A phenylalanine on a helix of the ribosomal silencing factor RsfS, from Gammaproteobacteria, marks the site considered here. A tyrosine follows it in sequence, and an arginine and a glutamate lie close by, so the surface offers both rings and charges. The binder is an antibody Fv. All structures and binding outcomes described here are computed predictions, not assay measurements.

Target sequence: MDASKQTDTIIEILEENKASDITKIDVQHLTSTVDFMVIANGTSTRHIKALSEIVLRESKKIKITSIGIEGEDGSDWILIDFQDFLVHLMIPRIREFYNIEKLWQFNSMENKKISE

Starting binder: VH: QVQLVESGGGVVRPGRSLRLSCAASGFTISSYQMNWVRQAPGKGLEWVAYILPKPSYKYYRDSVKGRFTISRDDSKNTLYLQMNSLRTEDTAVYYCARIGTVYLGFGEAQIGMDVWGLGTTVTVSS VL: DIVMTQSPLSLSVTPGEPASISCRSSQSLLGPNGLTYLDWYLQKPGHSPQLLIYLVSNRLSGVPDRFSGSGSGTEYTLKISRVEAEDVGVYYCMQRSPGASTFGQGTKLEIK

Here is the predicted structure of the unmutated complex.
């Protein structure tokens, strides 16, 4: 299963478990380490922890293996590393603070400053 | 020319209120994270509060939470700090400061406080 | 709150000699976006603070290249390769992770 399809499957799991504002970003042109990033909101630190546990459990059943997770219990941000894509689970205030989409806003927007 | 100018400091007794203003010129404050930082006489820097651009989430240091309110008026391009129930330990020079932005690679990133005002002095004494 | 601990709290340096200031955080300052939210400031006597280094190692425009920052995780260092008279003041590290921002205690740099 390719990285894009794996990513879509993880998004479905997140949607089924009430994650919100789910964004998929294609970063293949911007970095060589991962192909996609998924960013999703949970309503609380407990909810993003629950989402992370569900994602890890359900992805393992379908042979999508994580290689790492960052963000401890009580964290307002959790990062799951699936090798070819990353999953960021955040509380809305924290997502706005880091503004991760603006850093990686390469595609259809006017983000072409690399070319100078 | 980018500039921040604080005003509204003064001498007050404990329990009273003051409102600090920070007028911005050369940039639009609603586009930036804005901060209040204070410095007690002979002491180090102490962060007080910030407000994010949009949505305008606010954050406070614990010792001022519930007493101080950060806000901004976009039509006047001015940041405010409403300080209620002032205590002697609130005595300090109060600076407003902007979190700047820069392009890093292919996107925009926030940097540290790149623009500071000159400060306004608040003295709380009996 | 994230505690920031600076060392040393005071330096007396001969002009032309290097200086090094350490900063330790009580937890990682790495954000989910891959950026580490640690900055360095200088407050010259009688002046407002000024930003020197942002995001660990990036010099703000106009800051001399004798200033450099490094570190990761919970340990950070500001170095001045050759101290000049204009470098006198108090140096602060600051973390600006979400939630409360915190400064270190400051390191006073003086010229011998």
């Amino acid at each position: 299963m390719d990285a894009s399809k794996q990513t879509d499957t993880i998004i479905e799991i997140l949607e089924e478990n009430k994650a919100s504002d789910i964004t998929k970003i294609d970063v293949q042109h911007l970095t060589s380490t991962v192909d996609f990033m998924v960013i999703a909101n949970g309503t609380s630190t407990r909810h993003i922890k629950a989402l992370s546990e569900i994602v890890l459990r359900e992805s393992k059943k379908i042979k999508i293996t994580s290689i790492g997770i960052e963000g401890e219990d009580g964290s307002d941000w959790i990062l799951i590393d699936f090798q070819d894509f990353l999953v960021h689970l955040m509380i809305p205030r924290i997502r706005e603070f880091y503004n991760i989409e603006k850093l990686w806003q390469f595609n259809s927007m006017e983000n072409k400053k690399i070319s100078e | 020319q980018v500039q921040l100018v604080e005003s509204g400091g003064g001498v007050v007794r404990p329990g009273r209120s003051l409102r600090l203003s920070c007028a911005a010129s050369g940039f639009t404050i609603s586009s930036y994270q804005m901060n209040w930082v204070r410095q007690a006489p002979g002491k180090g820097l102490e962060w007080v509060a910030y407000i994010l651009p949009k949505p305008s989430y606010k954050y406070y240091r614990d010792s001022v939470k519930g007493r101080f309110t950060i806000s901004r008026d976009d039509s006047k391009n001015t940041l405010y700090l409403q300080m209620n129930s002032l205590r002697t330990e609130d005595t300090a020079v109060y600076y407003c400061a902007r979190i700047g932005t820069v392009y890093l690679g292919f996107g925009e990133a926030q940097i540290g406080m790149d623009v500071w005002g000159l400060g306004t002095t608040v003295t709380v004494s009996s | 709150d994230i505690v920031m601990t600076q060392s040393p709290l005071s330096l007396s340096v001969t002009p032309g000699e290097p200086a090094s200031i350490s900063c330790r955080s009580s937890q990682s300052l790495l954000g989910p976006n891959g950026l580490t939210y640690l900055d360095w400031y200088l407050q010259k006597p009688g002046h407002s603070p000024q930003l020197l280094i942002y995001l660990v190692s990036n010099r703000l425009s106009g800051v001399p290249d004798r200033f450099s920052g490094s570190g990761s995780g919970t340990e950070y260092t500001l170095k001045i390769s050759r101290v000049e008279a204009e470098d006198v003041g108090v140096y602060y590290c600051m973390q600006r992770s979400p939630g409360a921002s915190t400064f270190g205690q400051g390191t006073k740099l003086e010229i011998k």

Binder residues are marked HC (heavy chain) or LC (light chain), and unmarked residues belong to the target. Numbering is sequential along each chain. At the start, CDR-H2 lies against R93, E96 and F97, CDR-L3 against I94, F97 and Y98, and CDR-L1 against W77, M90, Y98 and I100. CDR-H3 reaches L30 and K102.

## HC L104V and G105W

In CDR-H3, HC L104 grazes L103, while HC G105 has no lasting contact. With HC L104V and HC G105W, the binder is expected to bind less tightly. The mutant cannot be placed reliably on the target, so contacts offer no explanation, and the starting design stays.

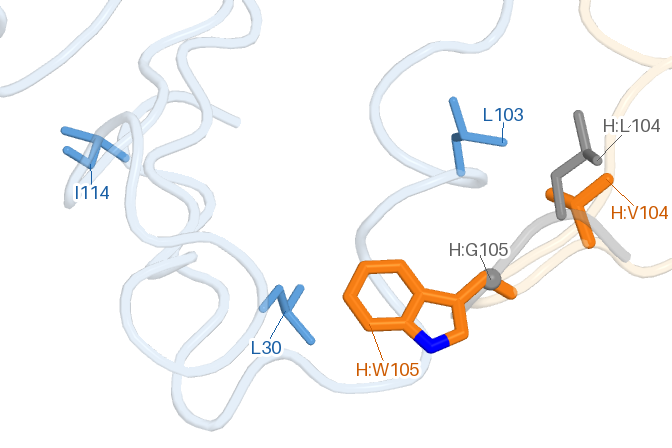
HC L104V and HC G105W near target L30, L103 and I114, with old side chains gray, new ones orange and target residues blue. In every panel, a dashed line is a polar contact in that particular model; the text follows the consensus of the predictions, so the two can differ.

## LC G99N

LC G99N adds a side chain at a CDR-L3 position with no steady partner. When it is modeled, the complex is greatly stabilized, and this mutant becomes the best design so far. The asparagine hydrogen-bonds to D76 and R93, probably because its amide can both donate to a carboxylate and accept from an arginine. Elsewhere, HC Y50 gains a hydrogen bond to R93, LC N33 meets Y98, and LC L35 meets L103.

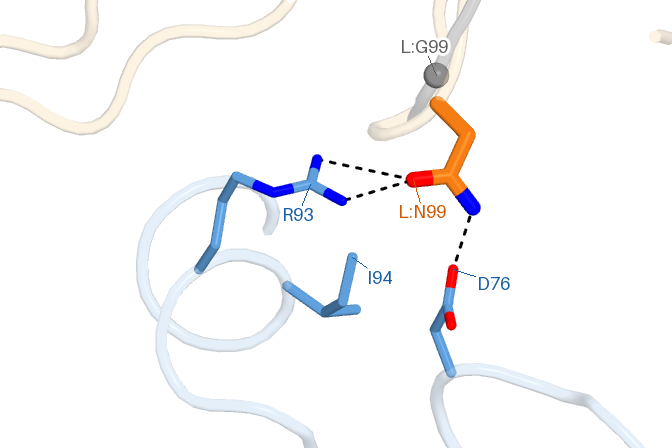
LC G99N with target D76, R93 and I94.

## LC N99L

LC N99L replaces the amide that bridges D76 and R93 with a hydrocarbon of similar size. It yields a far looser predicted binder, so the asparagine stays. Leucine only brushes the two residues, which suggests that this charged spot needs hydrogen bonding more than bulk.

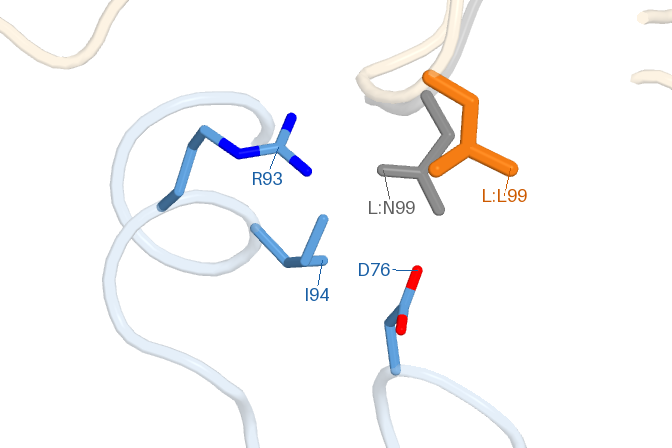
LC N99L with target D76, R93 and I94.

## HC E108L and Q110H

In CDR-H3, HC E108 holds K102 through a salt bridge, packing and a backbone hydrogen bond, while HC Q110 grazes F97. With HC E108L and HC Q110H, binding is expected to be much weaker, and the pair is dropped. The histidine bonds to the F97 backbone and rests on target N99, but the leucine scarcely reaches K102. Losing that hold probably outweighs the gains, although the mutations are not separated.

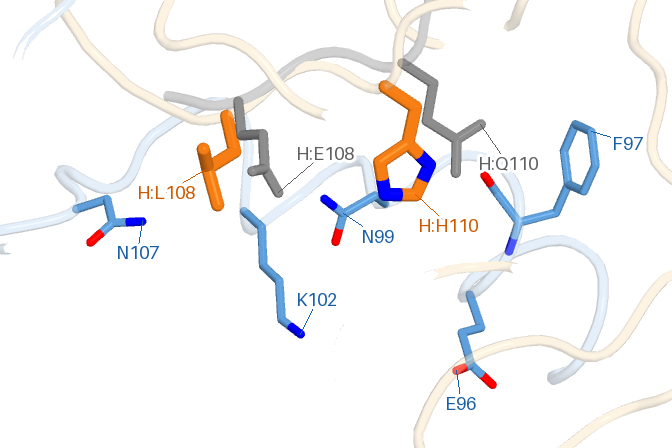
HC E108L and HC Q110H with target E96, F97, N99, K102 and N107.

## HC Y59A and LC R96K

HC Y59A removes a CDR-H2 ring lying against R93, and LC R96K changes a CDR-L3 residue that skims F97. The modeled complex is destabilized, and neither is kept. The lysine packs against F97, but the alanine has no steady contact, LC Y37 leaves F97, and LC N99 loses its bond to D76. Reduced support around R93 is one plausible cause.

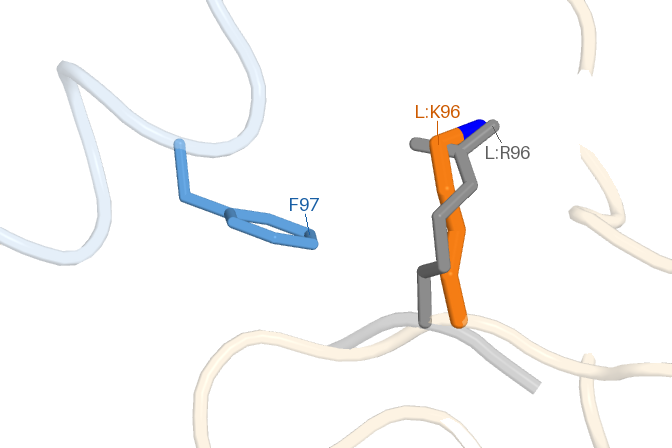
LC R96K with target F97.

## HC E108Y

HC E108Y changes only the glutamate paired with K102. It yields a looser predicted binder and is set aside. Tyrosine preserves the backbone hydrogen bond but loses the salt bridge and packing, and LC N33 leaves Y98. The glutamate side chain itself therefore seems to contribute, as suits a flexible acid beside a lysine.

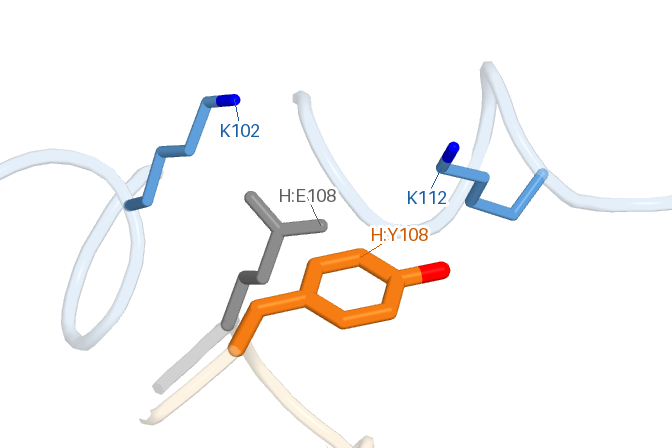
HC E108Y with target K102 and K112.

## HC V102Y and G107Q

In CDR-H3, HC V102 lightly touches I114, and HC G107 bonds backbone to backbone with L103. With HC V102Y and HC G107Q, the binder is expected to bind less tightly, so both are discarded. The tyrosine finds no steady partner, and the glutamine leans on L103 without the backbone bond. The HC E108 salt bridge also goes, as does packing by LC N33 and LC L35. Glycine may permit a loop shape that larger residues disturb.

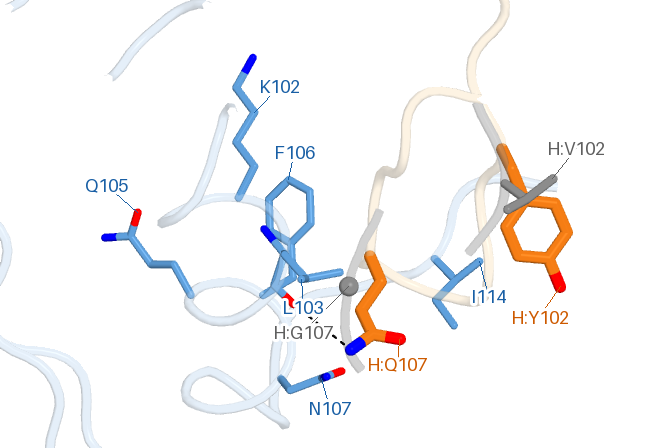
HC V102Y and HC G107Q with target K102, L103, Q105, F106, N107 and I114.

## HC P53S and Q110N

HC P53S replaces a CDR-H2 proline with no stable contact, and HC Q110N shortens the amide that grazes F97. When they are modeled, the complex is stabilized, giving a new best design so far. Both new residues touch the target only lightly. However, HC Q33 now bonds to the F97 backbone and HC K54 replaces HC P55 against E96, while some LC packing on F97 and Y98 lapses. The benefit may be indirect, arising as the loops resettle.

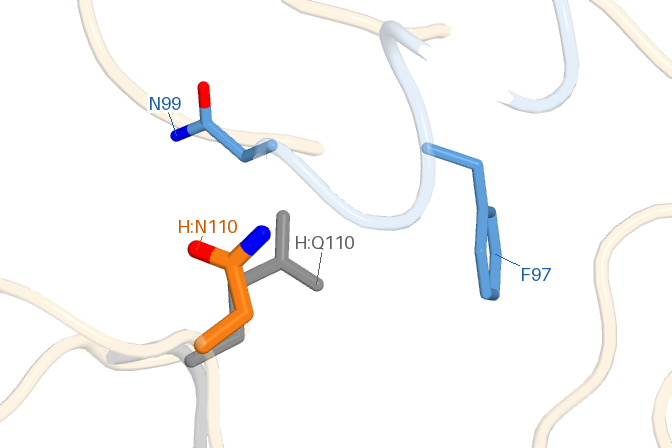
HC Q110N with target F97 and N99.

## HC Y103R and LC G31K

HC Y103 in CDR-H3 just reaches target F106, and LC G31 in CDR-L1 skims W77 and Y98. Together, HC Y103R and LC G31K yield a tighter predicted binder, and both are carried forward. Each new side chain packs against the rings its predecessor only grazed. LC N33 also meets W77, and LC P32 trades M90 and Y98 for L79. Long cationic side chains often lie well on aromatic faces, which could explain a gain at either position.

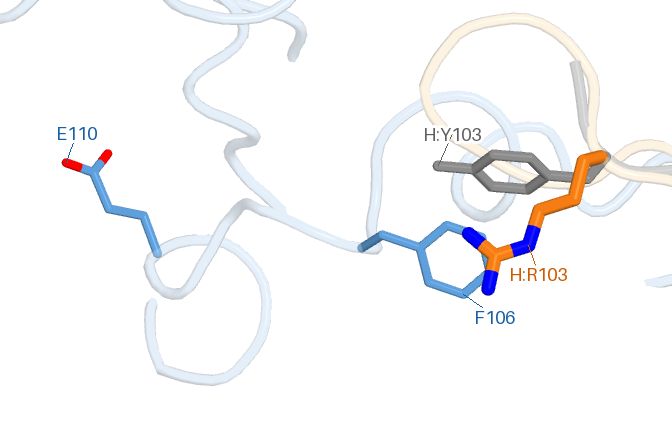
HC Y103R with target F106 and E110.

## LC N33M and P98I

LC N33 rests on W77 and I100, while LC P98 fits against I94, F97 and Y98 and bonds to R93 through its backbone. With LC N33M and LC P98I, far weaker binding is expected, and the pair is rejected. The methionine moves to H88, and the isoleucine keeps the proline's contacts except Y98. LC N99 also loses D76, and HC E108 its packing on K102. The larger side chains may unseat the light chain from the aromatic patch.

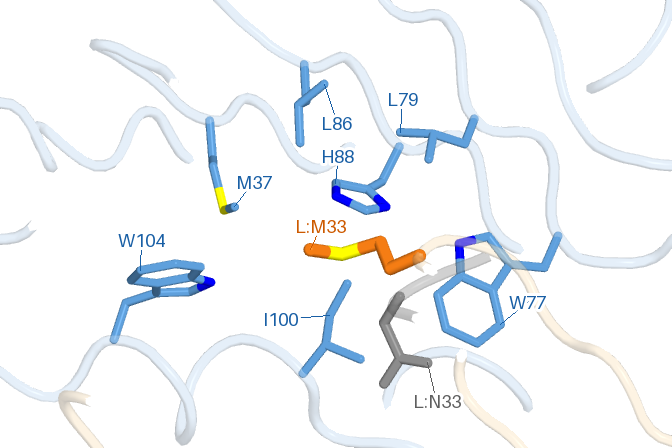
LC N33M with target residues including W77, L79, H88 and I100.

## HC F106Y

HC F106Y adds a hydroxyl to the CDR-H3 ring lying on L30. The modeled complex is about as stable as before, so the best design so far stands. The tyrosine keeps L30, reaches W104 and forms a backbone bond with target F106, while HC E108 bonds to Q105 and HC N110 to K102. Why these extra contacts bring no clear gain is not apparent.

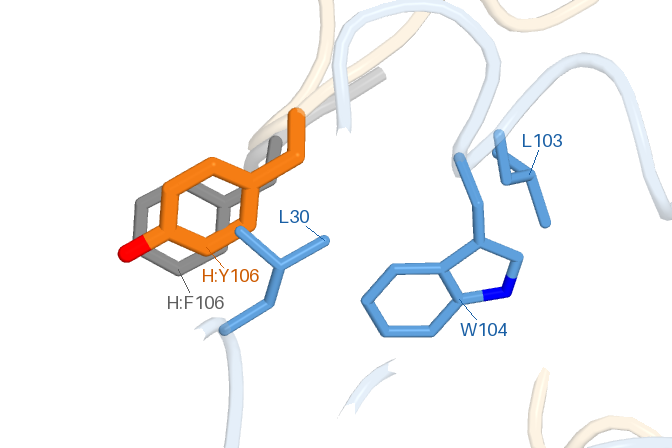
HC F106Y with target L30, L103 and W104.

## HC Y59F

HC Y59F takes the hydroxyl off the ring beside R93. It yields a binder predicted to be roughly equivalent to the best design so far, and is not adopted. Phenylalanine still lies against R93, so the ring appears to be the useful part, consistent with the earlier mutant carrying alanine here.

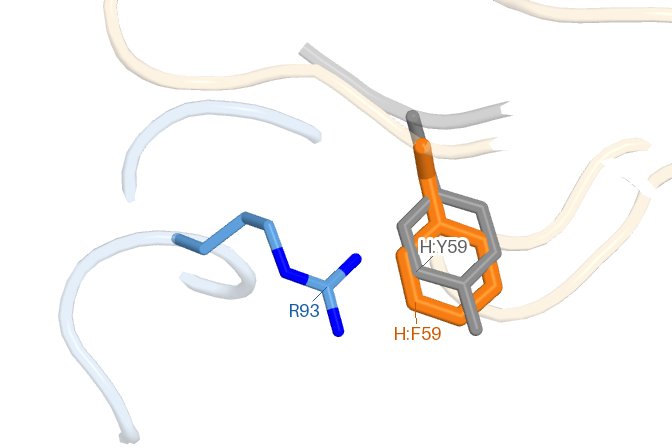
HC Y59F with target R93.

## HC K54G

HC K54 in CDR-H2 packs against E96 and forms a salt bridge with it. With HC K54G, the binder is expected to bind about as tightly, and the lysine stays. The glycine backbone hydrogen-bonds to E96, and HC P55 returns to that residue, perhaps offsetting the lost charge pair.

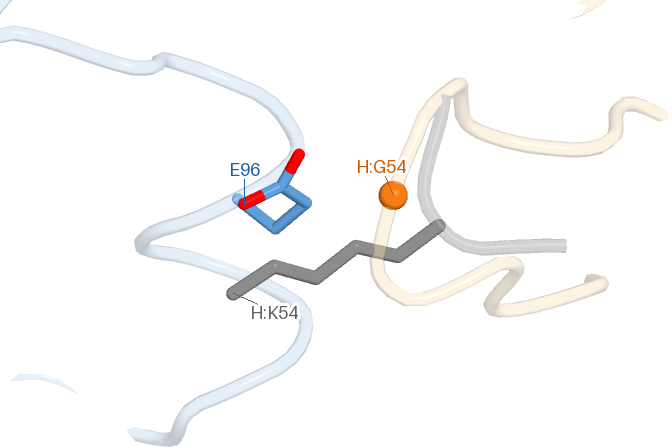
HC K54G with target E96.

## HC Q33N and F106Y

HC Q33N shortens the CDR-H1 amide bonded to the F97 backbone, and HC F106Y again alters the ring on L30. When they are modeled, stability is essentially unaffected, and neither is kept. The asparagine loses the bond and HC K54 releases E96, while the tyrosine again adds W104 and the backbone of target F106. Since HC F106Y alone is also neutral, the HC Q33 bond seems dispensable in this setting.

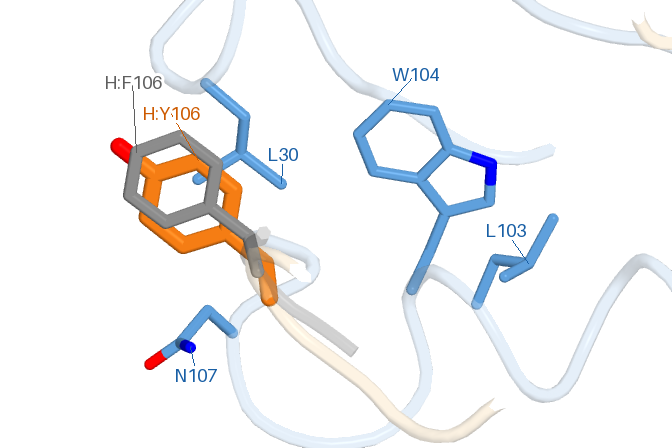
HC F106Y with target L30, L103, W104 and N107.

## LC K31F and Y37F

In CDR-L1, LC K31 lies on W77 and Y98, and LC Y37 on Y98. LC K31F and LC Y37F yield a much looser predicted binder and are dropped. Both phenylalanines retain those contacts, and LC F37 adds F97. The HC K54 salt bridge disappears, but that loss is tolerated in other mutants, so contacts explain little. The lysine's charge or the tyrosine's hydroxyl may matter.

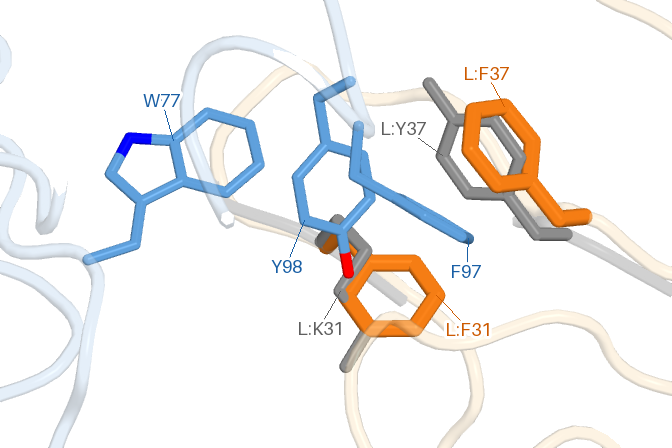
LC K31F and LC Y37F with target W77, F97 and Y98.

## HC G107D and N110D

HC G107 bonds to the L103 backbone, and HC N110 sits loosely by target F97, Y98, N99 and K102. With HC G107D and HC N110D, the binder is expected to bind less tightly, and neither is retained. The aspartates merely graze N107 and K102, respectively. The backbone bonds from HC 107 to L103 and from HC E108 to K102 vanish, and HC F106 leaves L30. Loss of glycine may again distort the loop, and acids flanking HC E108 could add repulsion.

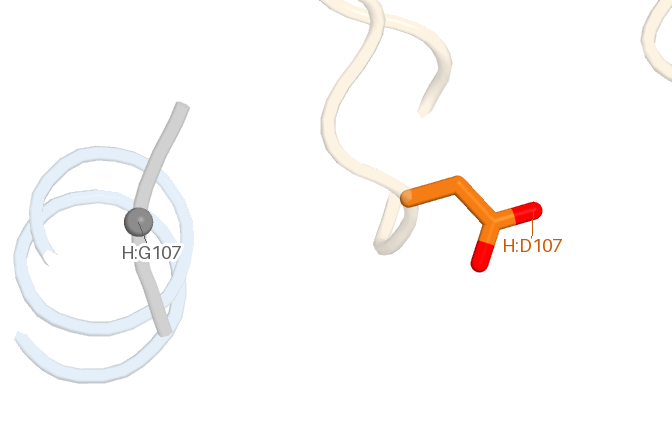
HC G107D, with the old binder laid onto the new pose and no target residue close enough to be drawn.

## What the target wants

The best design overall combines LC G99N, HC P53S, HC Q110N, HC Y103R and LC G31K, and is predicted to bind far more tightly than the start.

Final binder: VH: QVQLVESGGGVVRPGRSLRLSCAASGFTISSYQMNWVRQAPGKGLEWVAYILSKPSYKYYRDSVKGRFTISRDDSKNTLYLQMNSLRTEDTAVYYCARIGTVRLGFGEANIGMDVWGLGTTVTVSS VL: DIVMTQSPLSLSVTPGEPASISCRSSQSLLKPNGLTYLDWYLQKPGHSPQLLIYLVSNRLSGVPDRFSGSGSGTEYTLKISRVEAEDVGVYYCMQRSPNASTFGQGTKLEIK

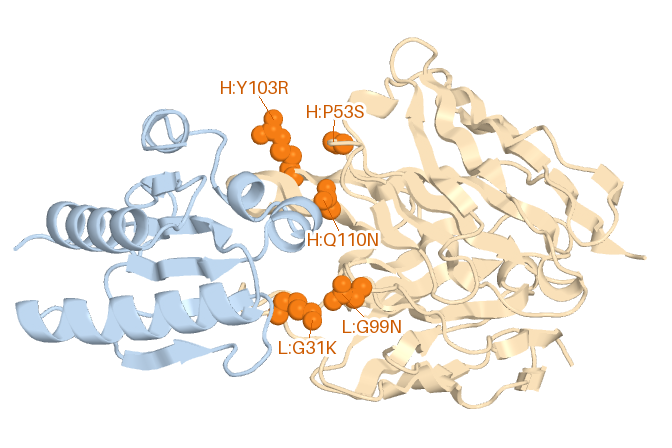
The whole final complex, with the target pale blue, the binder pale orange and side chains that differ from the start as orange spheres.

The predictions most clearly favor a small amide at LC 99, bridging D76 and R93. Around it, HC Y50, HC L52, HC Y57 and LC P98 enclose the helix bearing R93 and F97, and either tyrosine or phenylalanine serves at HC 59. Along K102 and L103, they favor backbone pairing, with glutamate at HC 108 and probably glycine at HC 107. In the final model, that glutamate packs on K102 and target F106 without its earlier salt bridge.

Long basic side chains at LC 31 and HC 103, lying on target rings, are favored as a pair, as are HC S53 and HC N110. The substitutions tried at HC 33, HC 54 and HC 106 make little predicted difference. The predictions argue against leucine at LC 99, hydrophobic replacements for HC E108, and making the light-chain contacts more hydrophobic, though that last lesson rests on double mutants. Aromatic as this site is, it appears to prefer a binder that keeps its polar groups.